Interface edits in an antibody Fv designed against Klebsiella phosphocarrier protein NPr

Target, NPr: MSYLQAYIRIRNPSGLHARPAAQLVKTVKALDFPVEIAHTRHPERFVNAGSLMKLLSLGVSRGDEIIVRLPAGKEVEMVNLQALINAGLGEYID

Starting Fv: VH: QVQLQQSGPRLVRPSQTLSLTCAISGDSISSDDVAWSWIRQSPSRGLEWLGRTAYLSSWRNYYAVSVKSRITVNPDTSRNQFTLQLNSVTPEDTALYYCARLVFDDDEDGLYDYWGQGTLVTVSS VL: QSALTQPASVSGSPGQSITISCTGTSSYDIGNGIVSWYQQHPDKAPKVLLYDDSKRASGVSSRFSGSKSGNTASLTISGLQAEDQADYHCSSFESLDNEVFGGGTKLTVL

Structure prediction before any mutation:
Amino acid sequence: MSYLQAYIRIRNPSGLHARPAAQLVKTVKALDFPVEIAHTRHPERFVNAGSLMKLLSLGVSRGDEIIVRLPAGKEVEMVNLQALINAGLGEYID
Amino acid sequence: QVQLQQSGPRLVRPSQTLSLTCAISGDSISSDDVAWSWIRQSPSRGLEWLGRTAYLSSWRNYYAVSVKSRITVNPDTSRNQFTLQLNSVTPEDTALYYCARLVFDDDEDGLYDYWGQGTLVTVSS
Amino acid sequence: QSALTQPASVSGSPGQSITISCTGTSSYDIGNGIVSWYQQHPDKAPKVLLYDDSKRASGVSSRFSGSKSGNTASLTISGLQAEDQADYHCSSFESLDNEVFGGGTKLTVL
């Protein structure tokens, strides 16, 4: 299966902690295709981004980078997801 | 129906290890999207999360900073139970100890839906 | 010191509404976490009332409602009843290794 991948730096002050992670889960669950995320520290360990517990298990801190993976052909959705993550997933970032 | 049954000694002397067991029925300790926690309660500090174990492709343990140097939480899949070991106890560790299930189901929002009956552990000379 | 601050006690008369606050401290911003509320009657384990800041757990009366704004979460009990007399605890779940509770609030129904 072909995938789109993007590398995104997490700028949330406390990283991808429960509040922004829960917002990401809600966004992902509204999509009709799978979204997977890995921490760049372990790039072969992708987890389902629709699971809050698995997302939190990645241990993403402020300044860490994640890899987001979607099916090929979902370029618009990737751009929208990158924008949401870069905006802070409902948290203020500066 | 999920039930959590606690067991273990109720009197522990200072400097010894506090050991408690939580036996699970009606669910598997390896169930997806749950975690198994130890929480204690004292009049002076209220409820305090101590640690948890969860199966996330492998067993993972998470501990509160306040007890991190002294705590171990171990799953036992063969007996469908998990344990608390708290080393080097002092009278400050006297509390009512609970085990509880943390659920991240359809809403993916953690909540404690089942609790053990509680074990009052006194640490005294 | 608890990482979250609750009033030690609150009271109300049957039929009134009361609000219990839960405020983060200098060491913990409650806005970073997901708040839950638990009711605990004497000699019983806590029972979840609310999760995800404001969602009611299964079987919990709509008289219980919650909100969170800034560094403060609130539990509101409307139409107060005698059986609401209990201890109430807030919690905030920030990560798998960072979960904190408030000191608890004793609600007396007069």

Fv residues carry the prefix HC (heavy chain) or LC (light chain), and unprefixed residues belong to NPr. Numbering is sequential along each chain. All structures, and all effects of edits on binding, were computed rather than measured.

The site comprised two helical stretches of NPr and the adjoining loops. One stretch presented A18 and the basic R19, K26 and K29, with H17 just before it. The other presented the hydrophobic L52, M53 and L56 alongside K54 and S57, with R45 in a nearby loop. In the starting model, the light chain mainly covered H17 to K26 and also reached L56 and S57, while the heavy chain lay against S51 to K54 and reached K29.

Step 1. HC R60K in CDR-H2 was combined with HC F104Y in CDR-H3. The arginine had sat close to the like-charged R45, and the phenylalanine had rested against L52 and M53. The pair was computed to be unfavorable, and the starting design remained the running best. HC K60 made no steady contact, while HC Y104 kept both hydrophobic partners. A hydroxyl may have been costly in this nonpolar setting, but the two edits were not tested separately.

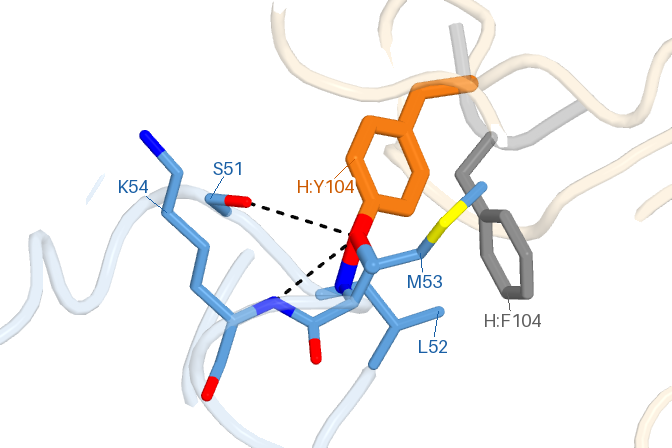
HC F104Y, with the old side chain in gray, the new one in orange, and target residues S51, L52, M53 and K54 in blue. These views use one predicted model apiece and draw its polar contacts as dashes; the description keeps to bonds found in a majority of the models.

Step 2. HC S57E replaced a CDR-H2 serine that had no steady contact with NPr. The edit was expected to enhance affinity and entered the running best. The glutamate formed a salt bridge with R45. Its longer side chain probably helped by reaching a target loop that serine could not engage.

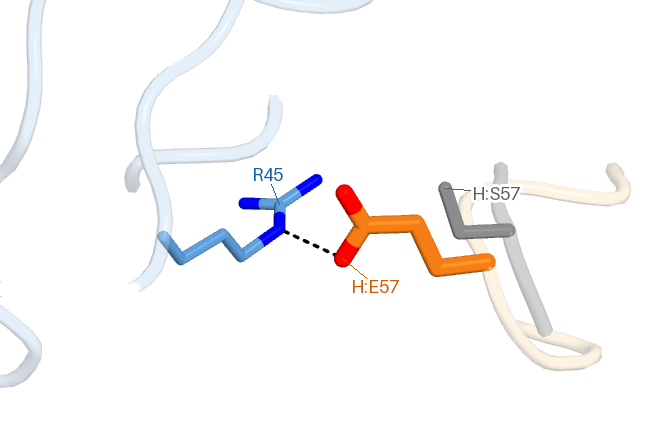
HC S57E beside target residue R45.

Step 3. LC E94K reversed the charge of a CDR-L3 residue whose backbone was hydrogen-bonded to that of A18. The result was a predicted gain, and the edit was carried forward. Lysine kept the backbone bond. Elsewhere, HC D107 gained contact with S51 and a backbone hydrogen bond with L52, and LC D52 regained a salt bridge with R19. With the local contact unchanged, the benefit may have come from how the Fv as a whole settled on the site.

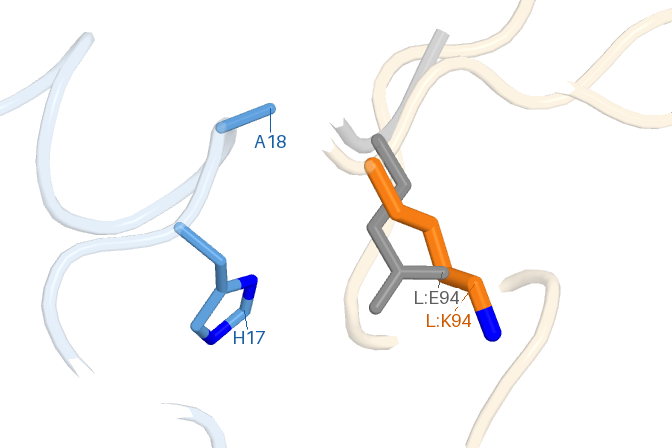
LC E94K with target residues H17 and A18.

Step 4. LC I34V shortened a CDR-L1 side chain that had leaned on A18. Predicted affinity was essentially unchanged, so the running best kept isoleucine. Valine touched both A18 and R19, suggesting that a smaller nonpolar group could cover this surface about as well.

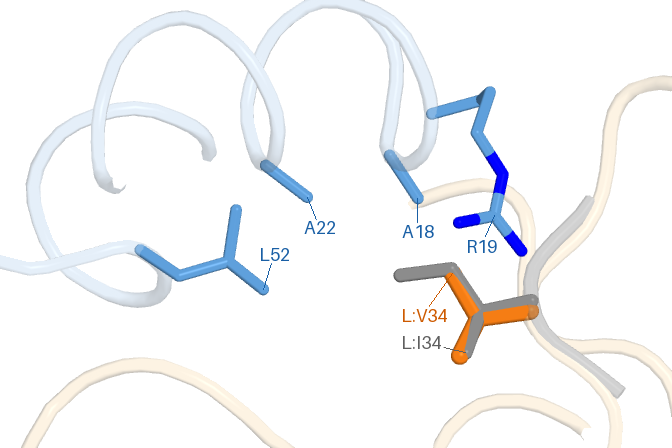
LC I34V with target residues A18, R19, A22 and L52.

Step 5. HC L56I in CDR-H2 was paired with LC I34F. HC L56 had contacted M53, K54 and S57, and LC I34 had contacted A18. The combination was computed to be neutral and was not retained. HC I56 kept the same partners, and LC F34 spread across A18, R19, A22 and L52. However, the salt bridge from HC D32 to K54 disappeared, as did the contacts of HC D107 with S51 and HC E108 with K29. These losses may have offset the broader aromatic packing.

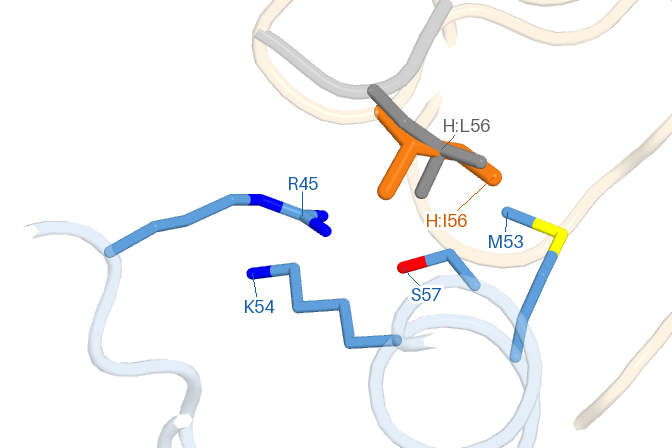
HC L56I with target residues R45, M53, K54 and S57.

Step 6. HC D106N removed the charge from a CDR-H3 aspartate that had held K29 through a salt bridge and a backbone hydrogen bond. Neither gain nor loss was predicted, and the running best stood. Asparagine only grazed K29, and HC E108 also lost its salt bridge to that lysine. These ion pairs apparently contributed little net stability, as is common where charges are exposed to water.

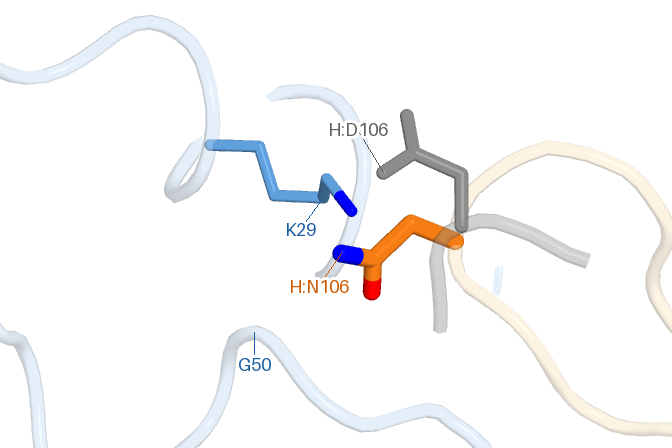
HC D106N near target residues K29 and G50.

Step 7. HC L56I was made alone, again replacing the leucine that lay against M53, K54 and S57. It was expected to leave affinity about the same, and leucine stayed. Isoleucine contacted M53 and S57 but no longer K54. A nonpolar side chain of similar size next to M53 seemed sufficient.

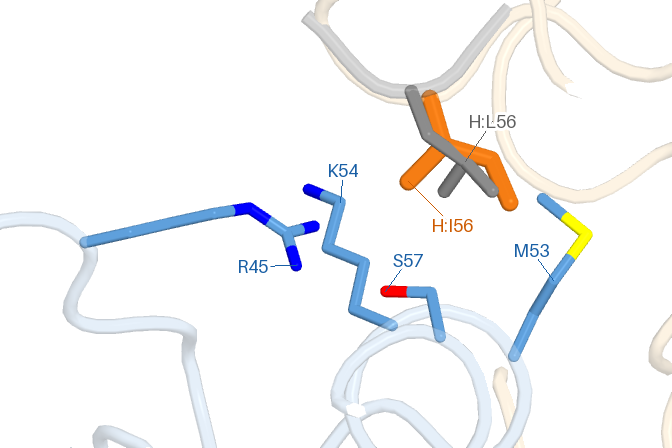
HC L56I among target residues R45, M53, K54 and S57.

Step 8. LC K94H replaced the lysine that shared a backbone hydrogen bond with A18. A predicted loss followed, and lysine was kept. Histidine preserved that bond, but HC D107 lost its contacts with S51 and L52, and HC E108 no longer rested on K29. The HC D107 contacts had appeared with the lysine, so a shorter, largely uncharged residue may have supported that seating less well.

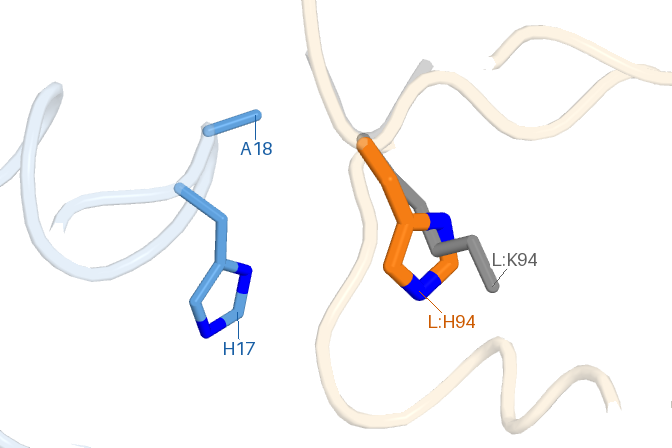
LC K94H with target residues H17 and A18.

Step 9. LC G33N and LC I34F altered adjacent CDR-L1 positions. The glycine backbone had hydrogen-bonded to R19, and the isoleucine had touched A18. Together the edits were computed to be favorable, and both joined the running best. LC N33 hydrogen-bonded to H17, while LC F34 covered A18, R19, A22 and L52. The heavy chain gained packing against V25, K29 and R45 but lost polar links to K54, S51 and K29. Because the same phenylalanine had brought no predicted gain in step 5, the benefit may have required the asparagine, although LC G33N was never tested alone.

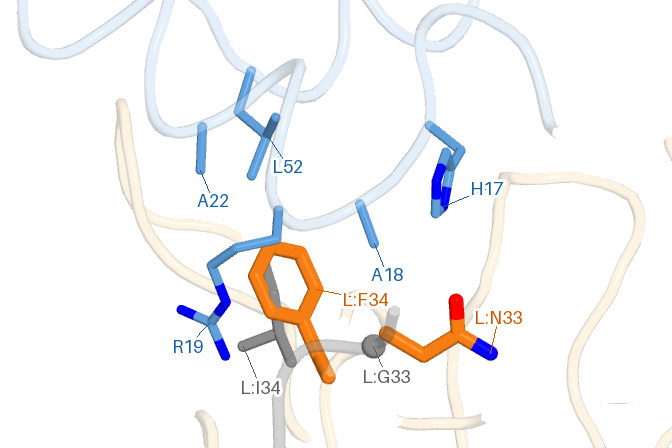
LC G33N and LC I34F with target residues H17, A18, R19, A22 and L52.

Step 10. LC N32Y enlarged a CDR-L1 residue that had lain against R19 and E91 and shared a backbone hydrogen bond with R19. The computed effect was negligible, and the edit was not adopted. Tyrosine kept these contacts and added a hydrogen bond to the backbone of target Y92. In CDR-H3, HC E108 took over the K29 contacts from HC D106 and bonded to the L52 backbone, while HC D107 left V25. The gains and losses may have cancelled.

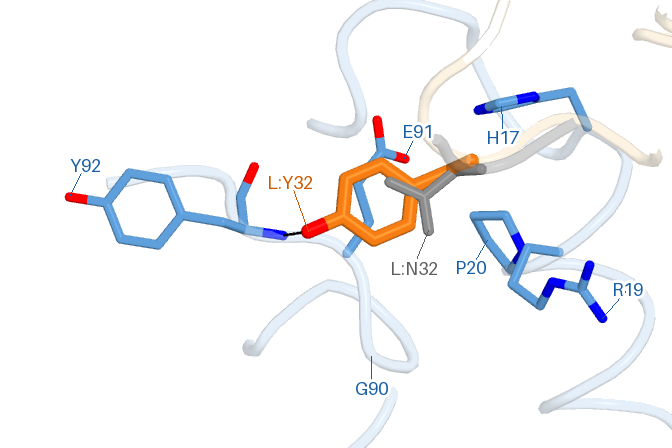
LC N32Y with target residues H17, R19, P20, G90, E91 and Y92.

Step 11. HC E57Y replaced the glutamate that was paired with R45. Affinity was predicted to hold steady, and the running best kept glutamate. Tyrosine lay against V47 and K54 and hydrogen-bonded to the N48 backbone. HC D32 recovered its salt bridge with K54, and HC R60 no longer met R45. The position therefore seemed to need a side chain that reached the target, whether by charge pairing or by packing.

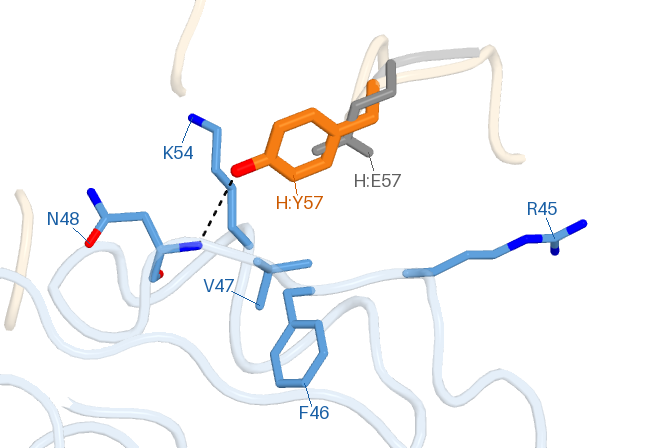
HC E57Y with target residues R45, F46, V47, N48 and K54.

Step 12. LC N32H put an imidazole in place of the asparagine that contacted R19 and E91. This edit was computed to be neutral and was set aside. Histidine kept the backbone bond with R19 and the contact with E91, though not the packing against R19. The backbone bond, common to asparagine, tyrosine and histidine, may have mattered more than the side chain.

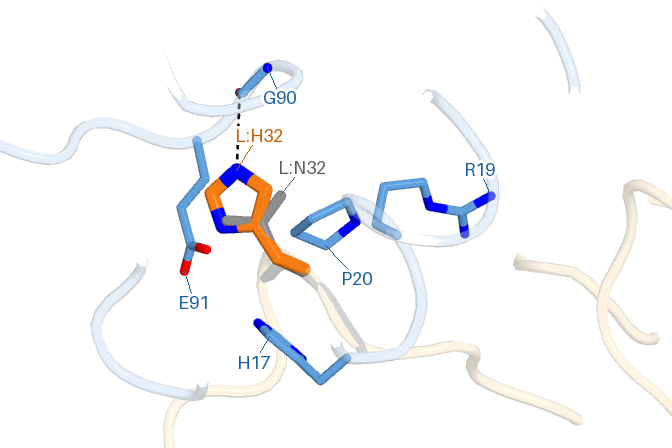
LC N32H with target residues H17, R19, P20, G90 and E91.

Step 13. HC L56W placed an indole where leucine had been touching M53 and K54. It was expected to reduce affinity sharply and was discarded. Tryptophan contacted M53 and S57, the packing of HC R60 moved from R45 to S57, and HC D107 replaced HC D106 against K29. Isoleucine had the same partners in step 7 without a predicted penalty, so the likelier cause was the bulk of the ring.

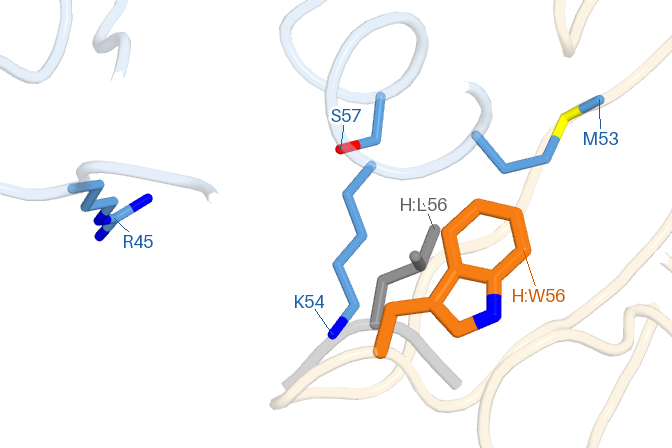
HC L56W with target residues R45, M53, K54 and S57.

Step 14. LC N32Q was combined with LC F34D. The asparagine had engaged R19 and E91, and the phenylalanine had covered A18, R19, A22 and L52. The pair produced a predicted loss, leaving the running best unchanged. Glutamine merely brushed H17, R19 and E91 and lacked the backbone bond. LC D34 formed a salt bridge with R19, but LC D52 and LC D53 lost theirs. The new carboxylate may have competed for an arginine that was already paired while giving up nonpolar contact, though either edit could have been responsible.

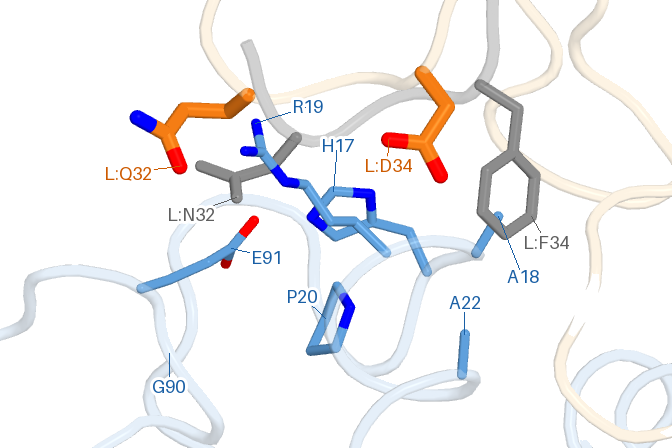
LC N32Q and LC F34D with target residues including H17, A18, R19, A22 and E91.

Step 15. LC K94E restored the original glutamate. By then, the lysine hydrogen-bonded to S14 and lay against H17, besides keeping its backbone bond with A18. The reversal was computed to be strongly unfavorable, and lysine remained. Glutamate kept the backbone bond and formed a hydrogen bond with H17 and a salt bridge with R19. However, the Fv shifted on the target, and HC L56 moved from M53 and K54 to R45 and S57. Attractive local contacts had probably come at the expense of the overall fit.

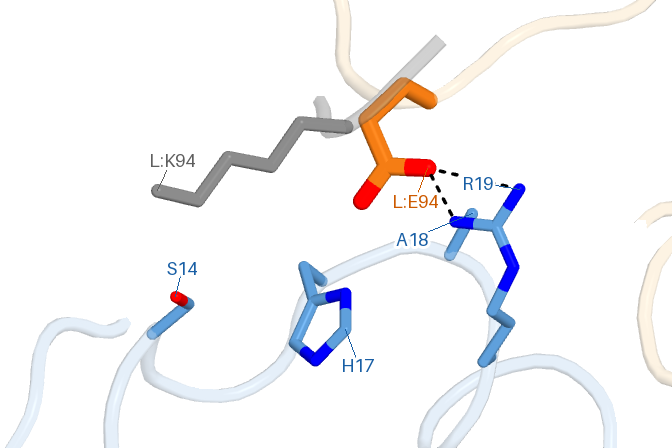
LC K94E with target residues S14, H17, A18 and R19.

The best design overall was that of step 9, carrying HC S57E, LC G33N, LC I34F and LC E94K. It showed a large predicted gain over the start, and its interface was modelled with confidence.

Final Fv: VH: QVQLQQSGPRLVRPSQTLSLTCAISGDSISSDDVAWSWIRQSPSRGLEWLGRTAYLESWRNYYAVSVKSRITVNPDTSRNQFTLQLNSVTPEDTALYYCARLVFDDDEDGLYDYWGQGTLVTVSS VL: QSALTQPASVSGSPGQSITISCTGTSSYDIGNNFVSWYQQHPDKAPKVLLYDDSKRASGVSSRFSGSKSGNTASLTISGLQAEDQADYHCSSFKSLDNEVFGGGTKLTVL

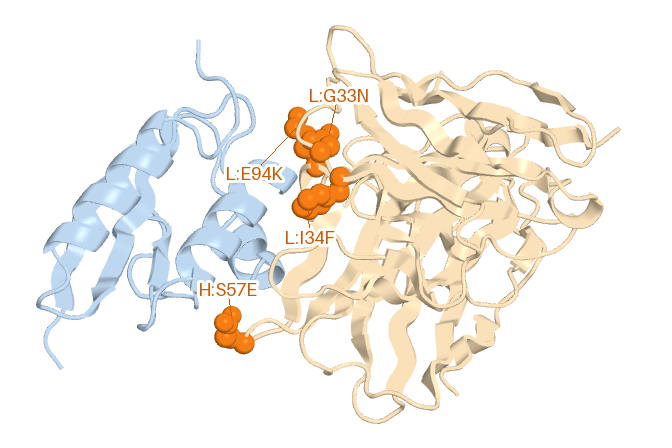
The final complex, with NPr in pale blue, the Fv in pale orange, and side chains that differ from the start as orange spheres.

Overall, the predictions favored a binder that covered the nonpolar surface of both helical stretches and placed polar partners around it. LC F34 spanned A18, A22 and L52, HC L56 and HC F104 met M53, and LC F93 and LC L96 met target L56. Around these, LC N33 bonded to H17, and LC D52 and LC D53 paired with R19. The preferred choices were lysine at LC 94, asparagine at LC 33 together with phenylalanine at LC 34, a medium-sized aliphatic residue at HC 56, and a side chain at HC 57 long enough to reach the R45 loop, either glutamate or tyrosine. LC 32 accepted residues that preserved its backbone bond with R19, and the charge at HC 106 appeared dispensable.

The predictions disfavored tryptophan at HC 56, glutamate or histidine at LC 94, HC R60K combined with HC F104Y, and LC N32Q combined with LC F34D. Although the site was rich in basic residues, extra acidic groups near R19 were not rewarded: both new salt bridges from edited residues to that arginine came with lost contacts elsewhere and lower predicted affinity.